Biochemist: The target is a bacterial L,D-transpeptidase, possibly a single domain of it: MGFLKDVIDKSYSKRVLFVNKKDQRLRLISQGKVYGEFYVTTARSGQTTISCDCKVGGKFRNIVLRGISRSYAKPVSYWIETTKYSYLFGVHDASWRKNFGTHRFLEDGSLGCINMHLKDIITVYNFVSPGDWFIIR

The starting binder is a nanobody, numbered sequentially along its chain: DVQLQESGGGLVQAGGSLRLSCAASGSTSSIEYMGWWRQAPGKEREFVARISTLGFEMLADSVKGRFTISIDSAENTLALQMNRLKPEDTAVYYCFAYTTTEYWGQGTQVTVSS

The two are predicted to dock like this:
């Protein structure tokens, strides 16, 4: 397993959404079992995806992000955030991104958000509820 | 403690425009973002738009290209410019602000006649 004992222990109280920035994976964990493992892309060099032991906050569908690029609005179909730091980042699909989970994320990664393929975030979105564990390390 | 007061609602014909404002008062320095939700009769409250203190915006796809959210930095006033209004935009529009909790205004009615 690619995560710490304390993350497994938390999964016995509520579902866990666990993002590991070192291996660029998001894992869904409940009752000590992994229900899914997905590629992500986190922040590039010079930017930060915040680490936190947080809770799932808001979940949104069909939104547009602006402010990252003044030339374009970025439509996303799914958005999941923590109860903290929602003003800085979220987990979302990234139709502009071809590959996820690569070692190249330091060169071409995000500005702070956690990017996922659309097919994968659908599963994640349907698995988690507000108040579940949202751990980013 | 944050208090929010909306203004600018009213009756407008389809295709028209309205500008909503939301004045924030109280402990406003702790606000992380402000935004708008709306609720039509018999429906759940739905997200419209928000803007963070860093300038990151999020809008519902259904209002993209028609609604613009902004903050007047001098007056701590959130605005929502609503253009090309449709009857389905009819709702009570609520200002909200987030610190570590959610603060909500009383709402302002927007009615778009066909």
């Amino acid at each position: 397993m690619g995560f710490l004992k304390d993350v497994i222990d938390k999964s016995y109280s509520k579902r866990v959404l666990f993002v590991n920035k070192k291996d660029q994976r998001l894992r869904l964990i409940s009752q000590g079992k992994v229900y899914g493992e997905f590629y992500v892309t986190t922040a590039r060099s010079g930017q930060t995806t915040i680490s936190c032991d947080c809770k799932v906050g808001g979940k949104f569908r069909n939104i547009v992000l602006r402010g990252i690029s003044r030339s374009y609005a970025k439509p996303v179909s799914y958005w999941i955030e923590t109860t903290k730091y929602s003003y800085l980042f979220g987990v979302h699909d990234a139709s502009w991104r071809k590959n996820f989970g690569t070692h190249r994320f330091l060169e071409d990664g995000s500005l702070g958000c956690i990017n996922m393929h659309l097919k994968d975030i659908i599963t994640v979105y349907n698995f988690v509820s507000p108040g579940d564990w949202f751990i980013i390390r | 403690d944050v208090q929010l007061q909306e203004s600018g609602g009213g009756l407008v014909q389809a295709g028209g425009s309205l500008r909503l404002s939301c004045a924030a008062s109280g402990s406003t320095s702790s606000i992380e973002y402000m935004g708008w939700w709306r609720q039509a009769p018999g429906k759940e409250r739905e997200f419209v738009a928000r803007i963070s203190t860093l300038g990151f915006e999020m809008l519902a796809d259904s209002v993209k290209g028609r609604f613009t959210i902004s903050i007047d930095s001098a007056e701590n006033t959130l605005a929502l410019q609503m253009n090309r209004l449709k009857p389905e935009d009819t709702a009570v529009y609520y200002c909200f602000a987030y610190t570590t909790t959610e603060y909500w205004g009383q709402g302002t009615q927007v009615t778009v006649s066909s």

Where do they meet?

Structural biologist: All structures and binding outcomes here are computed, not measured. The site spans target strand residues F60, I63 to G67, W79 and E81, and loop residues N62, I68, R70, T83 and S86 to F89. The binder's CDR2 runs alongside target V64 and R66, its CDR1 meets target Y87, and its framework covers target F60 and I63.

Biochemist: Suppose the first step is L59→P, in the binder's CDR2. Would that be a predicted upgrade?

Structural biologist: No, a large downgrade, with no reliable pose. L59 makes a backbone-to-backbone hydrogen bond with target V64. Proline has no amide hydrogen and constrains the chain, which probably disrupts that pairing.

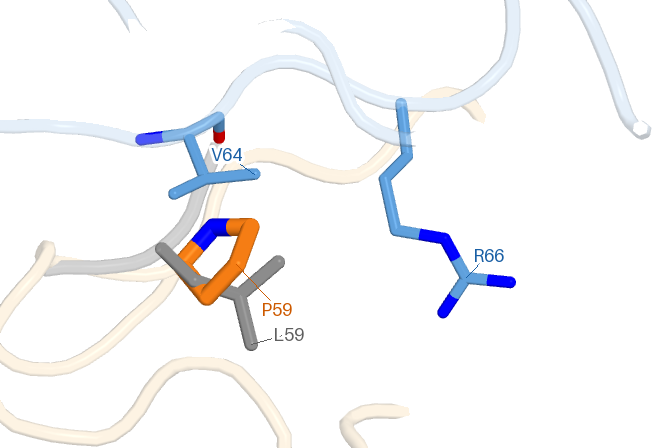
L59→P overlaid on the earlier pose near target V64 and R66, with the old side chain gray, the new one orange and target residues blue. Each close-up shows one of several predicted models, with close polar atoms joined by dashes; the text counts only contacts that most of the models share.

Biochemist: In deciding what to keep, should we expect Y33→F, in CDR1, to bind worse than the working design?

Structural biologist: Yes, far worse. Y33 hydrogen-bonds to target S86 and rests against target Y87. Phenylalanine keeps the ring but drops the hydroxyl, so that group may matter, though the variant has no trustworthy pose to inspect.

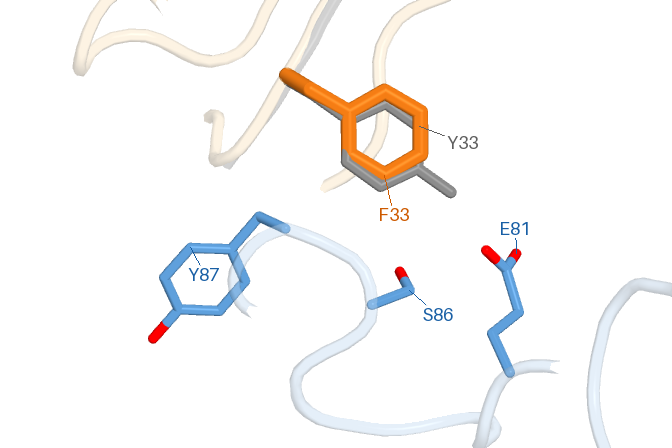
Y33→F overlaid on the earlier pose, with target E81, S86 and Y87.

Biochemist: Is F56→P, in CDR2, predicted to be worse at binding?

Structural biologist: Yes, much worse, and its placement is uncertain. F56 lies against target G67. Proline removes a broad aromatic surface and may also distort the loop.

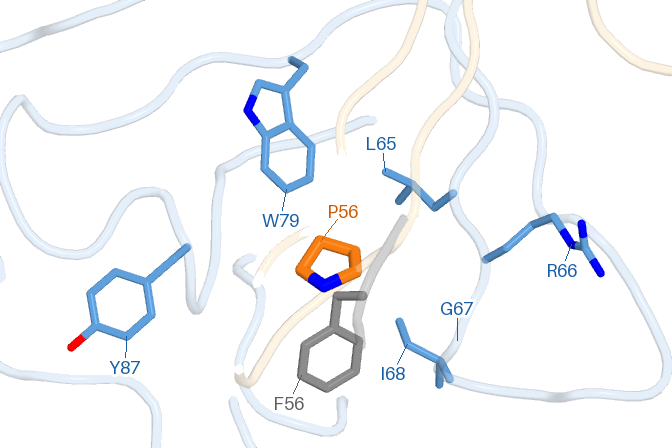
F56→P overlaid on the earlier pose, with target L65, G67, W79 and Y87.

Biochemist: Does R50→D, also in CDR2, improve predicted recognition?

Structural biologist: No, recognition worsens sharply, leaving no dependable pose. R50 forms a salt bridge with target E81 and a hydrogen bond to the backbone of target S86. Aspartate is probably too short for either, and would face E81 with a like charge.

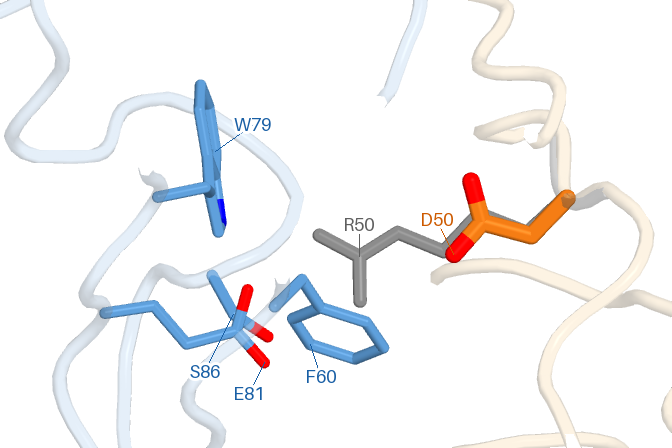
R50→D overlaid on the earlier pose, with target E81 and S86.

Biochemist: Following S52→T/F56→Y, how does modelled binding compare?

Structural biologist: It is far worse, with no convincing pose. These CDR2 residues sit against target Y87 and G67 respectively. An added methyl or hydroxyl could crowd the interface, but this step cannot say which is responsible.

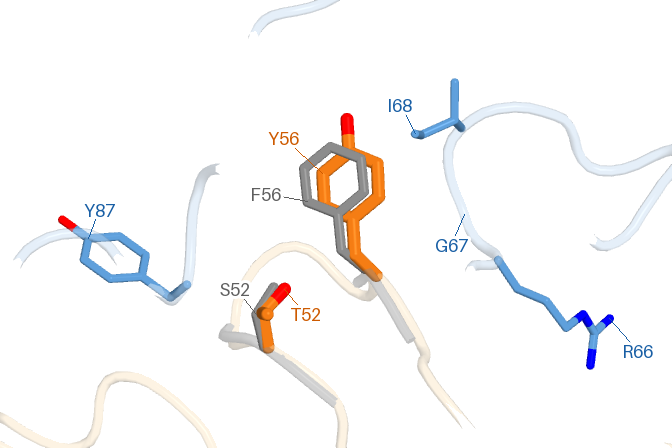
S52→T/F56→Y overlaid on the earlier pose, with target G67 and Y87.

Biochemist: True or false: E57→D, in CDR2, changes predicted binding very little.

Structural biologist: False; it deteriorates greatly, and the pose becomes unreliable. E57 holds target R66 through a backbone hydrogen bond, packing and a salt bridge. Aspartate keeps the charge but is one carbon shorter, so reach seems important.

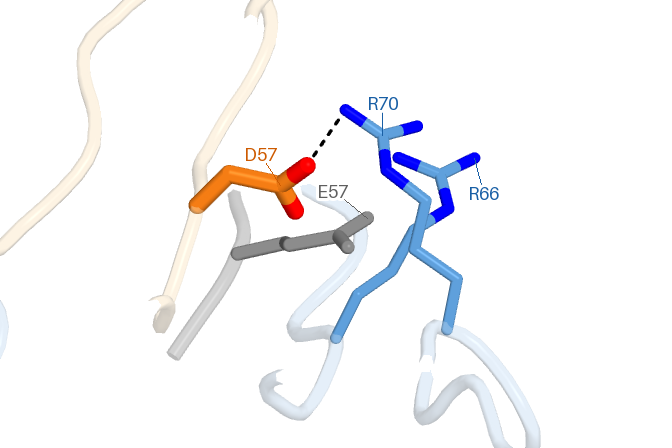
E57→D, with target R66 and R70.

Biochemist: Suppose we swap in L59→T. Is that a predicted upgrade?

Structural biologist: Yes, an upgrade, and it joins the working design. The backbone bond to target V64 is there before and after, so the contacts don't explain the gain. Threonine's beta-branched side chain suits an extended backbone and might steady the pairing.

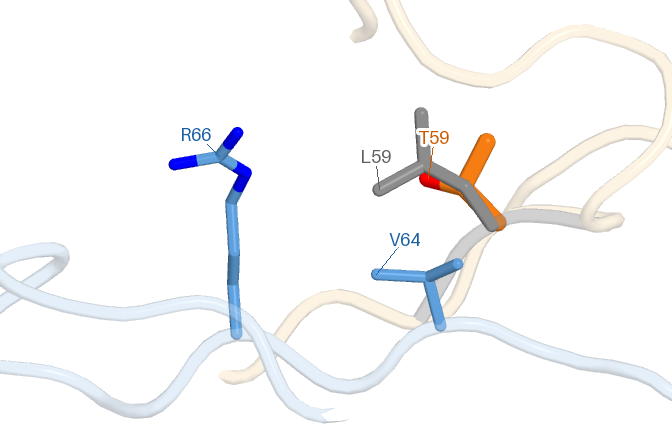
L59→T, with target V64 and R66.

Biochemist: Should we expect L54→K, in CDR2, to bind worse than this working design?

Structural biologist: No, about the same, so it is not adopted. Leucine leans on target Y87, whereas lysine only grazes target I68, and the binder's S52 also loses its contact with Y87. That packing appears dispensable here.

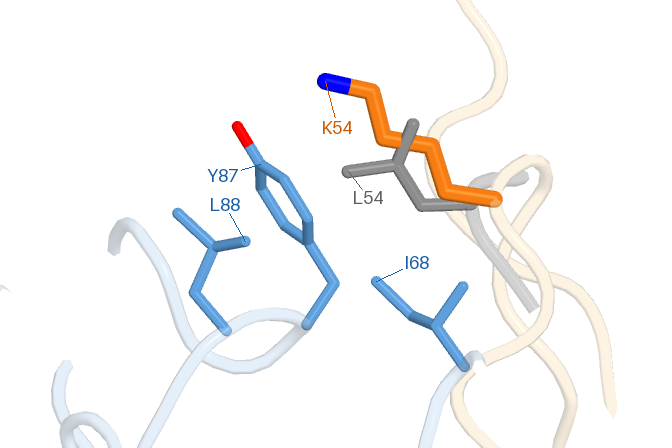
L54→K, with target I68, Y87 and L88.

Biochemist: Is its neighbour's change, G55→S, worse for modelled binding?

Structural biologist: No, the two are comparable, and the working design stands. Glycine only skims target R66 to I68 and R70. Serine adds a hydrogen bond to R70 involving the backbone, without an evident benefit.

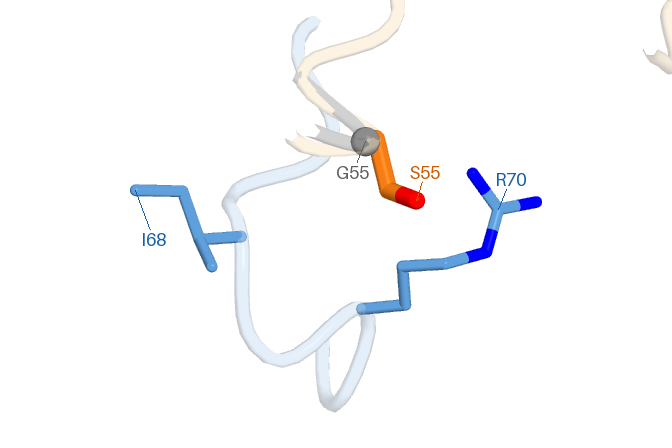
G55→S, with target I68 and R70.

Biochemist: Does S52→T/L54→S improve predicted recognition?

Structural biologist: No, recognition worsens. T52 still meets target Y87, but S54 gives up leucine's contact with that ring and just brushes target I68. The binder's F56 also loses its packing against target W79. That may be the cost, though neither change is isolated.

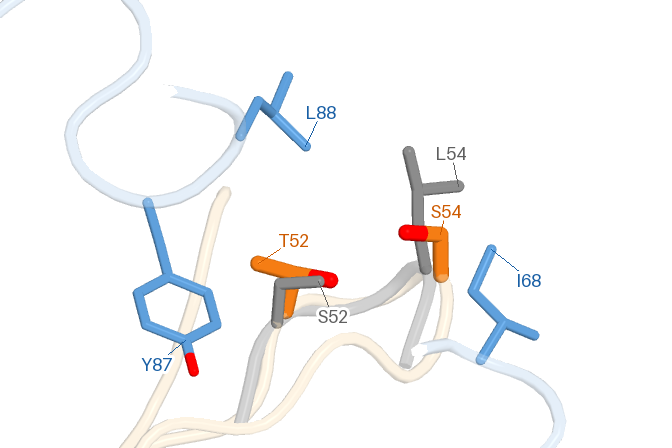
S52→T/L54→S, with target I68, Y87 and L88.

Biochemist: Following S52→G/T59→I, how is the binder expected to compare?

Structural biologist: It binds comparably in the prediction, so we keep S52 and T59. Glycine largely loses serine's contact with target Y87, while the binder's Y33 gains packing there, perhaps compensating. Isoleucine, beta-branched like threonine, preserves the backbone bond to target V64.

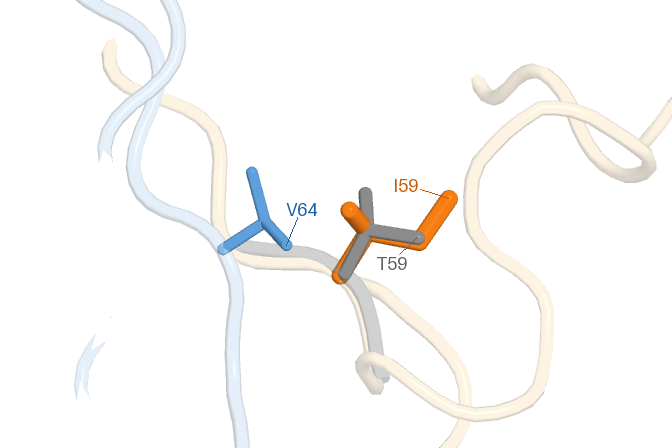
T59→I, with target V64.

Biochemist: True or false: R50→H/F56→V changes modelled binding very little.

Structural biologist: False; it falls steeply, with no credible pose. In the working design, R50 bonds to target E81 and S86, while F56 spreads across target L65, R66, G67, W79 and Y87. Both replacements are smaller, and either could undo those contacts.

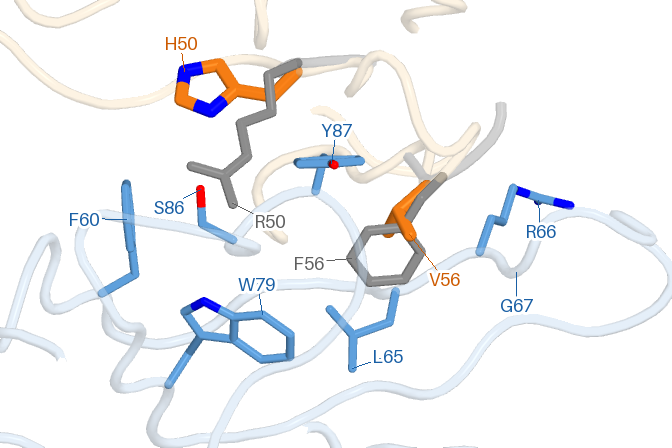
R50→H/F56→V overlaid on the earlier pose, with target L65, W79, S86 and Y87.

Biochemist: Suppose we combine L54→K/G55→S. Would that be a predicted upgrade?

Structural biologist: Yes, and both enter the working design. K54 gives up leucine's packing, only lightly touching target I68 and Y87. Where glycine made glancing contacts, S55 now pairs its backbone with target I68, hydrogen-bonds to the backbone of target Y87 and packs against target L88. The binder's F56 trades target R66 and G67 for L88, and its S52 loses contact with Y87. Neither change helped alone, so together they seem to let the loop settle differently.

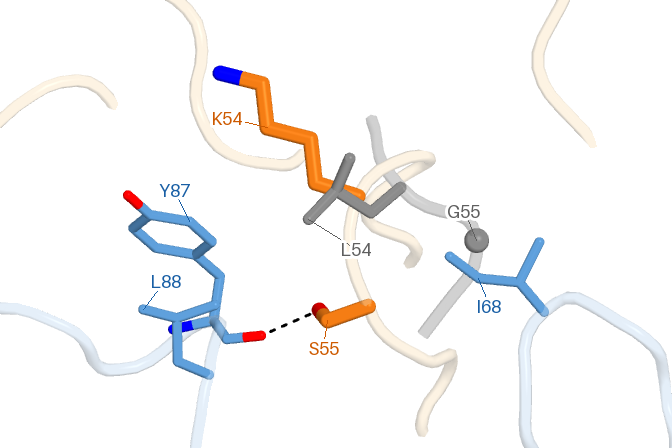
L54→K/G55→S, with the old binder overlaid on the new pose beside target I68, Y87 and L88.

Biochemist: Should we expect E32→W/F56→I to bind worse than the working design?

Structural biologist: Yes, worse. In CDR1, tryptophan contacts target Y87 just as glutamate does. F56 reaches target L65, W79, Y87 and L88, but isoleucine keeps only L88. Losing the ring is the likelier cause, although the changes are not separated.

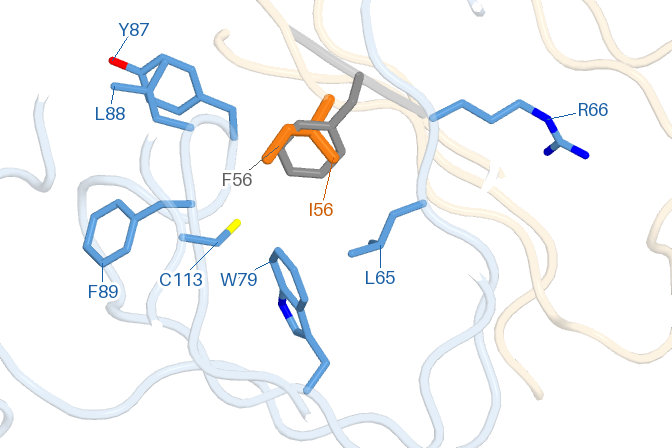
F56→I, with target L65, W79, Y87 and L88.

Biochemist: Is R50→H alone predicted to be worse at binding?

Structural biologist: Yes, far worse, with no secure pose. Histidine is shorter than arginine and mostly uncharged at neutral pH, so it probably cannot replace the bonds to target E81 and S86. This change could by itself account for the R50→H/F56→V result.

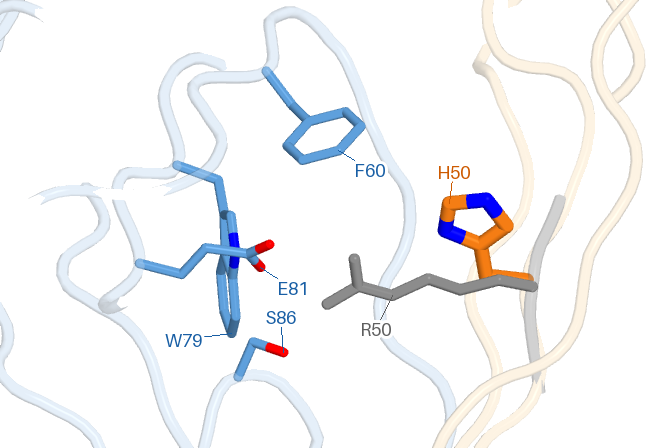
R50→H overlaid on the earlier pose, with target E81 and S86.

Biochemist: Does Y98→K, in CDR3, improve predicted recognition?

Structural biologist: Yes, recognition improves, and K98 is carried forward. Tyrosine hydrogen-bonds to the backbone of target T83, whereas lysine scarcely reaches that residue. The contacts offer no explanation for the gain.

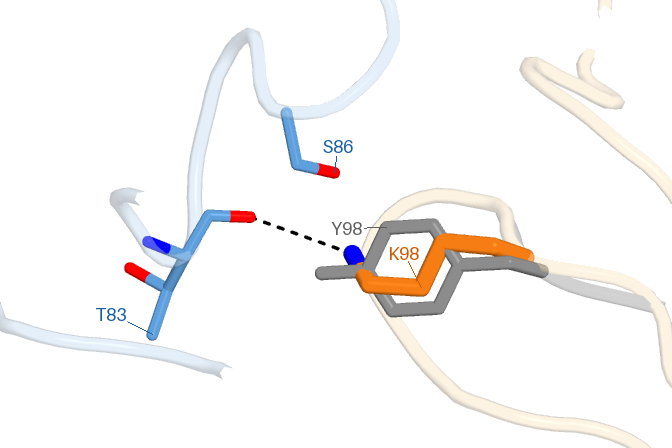
Y98→K, with target T83 and S86.

Biochemist: Following R50→Q, how does modelled binding compare?

Structural biologist: It is far worse. Glutamine hydrogen-bonds to target E81 and packs against target L88, but the salt bridge and the bond to target S86 are gone. A neutral hydrogen bond apparently cannot stand in for arginine's charge and reach.

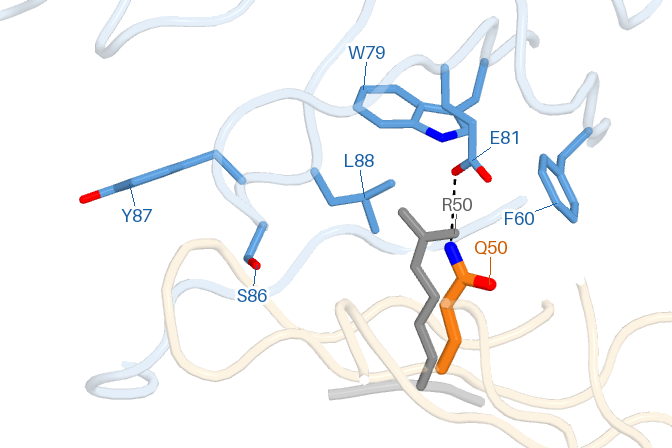
R50→Q, with target E81, S86 and L88.

Biochemist: Which design comes out best overall?

Structural biologist: The one carrying L54→K/G55→S/L59→T/Y98→K, which has a confidently modelled interface and is predicted to bind far better than the start: DVQLQESGGGLVQAGGSLRLSCAASGSTSSIEYMGWWRQAPGKEREFVARISTKSFEMTADSVKGRFTISIDSAENTLALQMNRLKPEDTAVYYCFAKTTTEYWGQGTQVTVSS

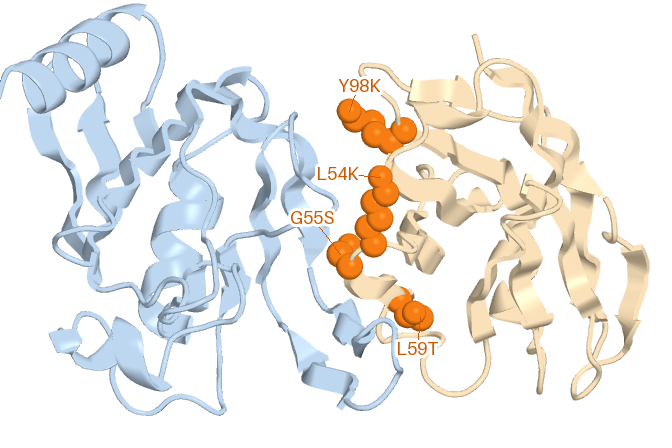
The whole final complex, with the target pale blue, the binder pale orange and side chains that differ from the start as orange spheres.

Biochemist: So what does this target want from a binder?

Structural biologist: The predictions favor a CDR2 that pairs its backbone with the target: binder positions 55, 57 and 59 with target I68, R66 and V64, continued by framework D61 with target N62. They favor long charged side chains, with binder R50 facing target E81 and binder E57 reaching target R66 and R70.

The target's hydrophobic patch of L65, W79, Y87 and L88 suits phenylalanine at binder position 56. The binder's M58, W37 and F47 cover the area around target F60, though they are never varied. Binder Y33, beside target Y87, is favored over phenylalanine, even though its hydrogen bond to target S86 is absent from the final model.

Elsewhere in the binder, the predictions favor threonine at 59, K54 and S55 as a pair, and lysine at 98. They argue against proline at 56 or 59, shortening E57, and replacing R50 with a shorter neutral or acidic residue. Every variant that replaces F56 or introduces T52 also fares worse, although most of those carry a second change.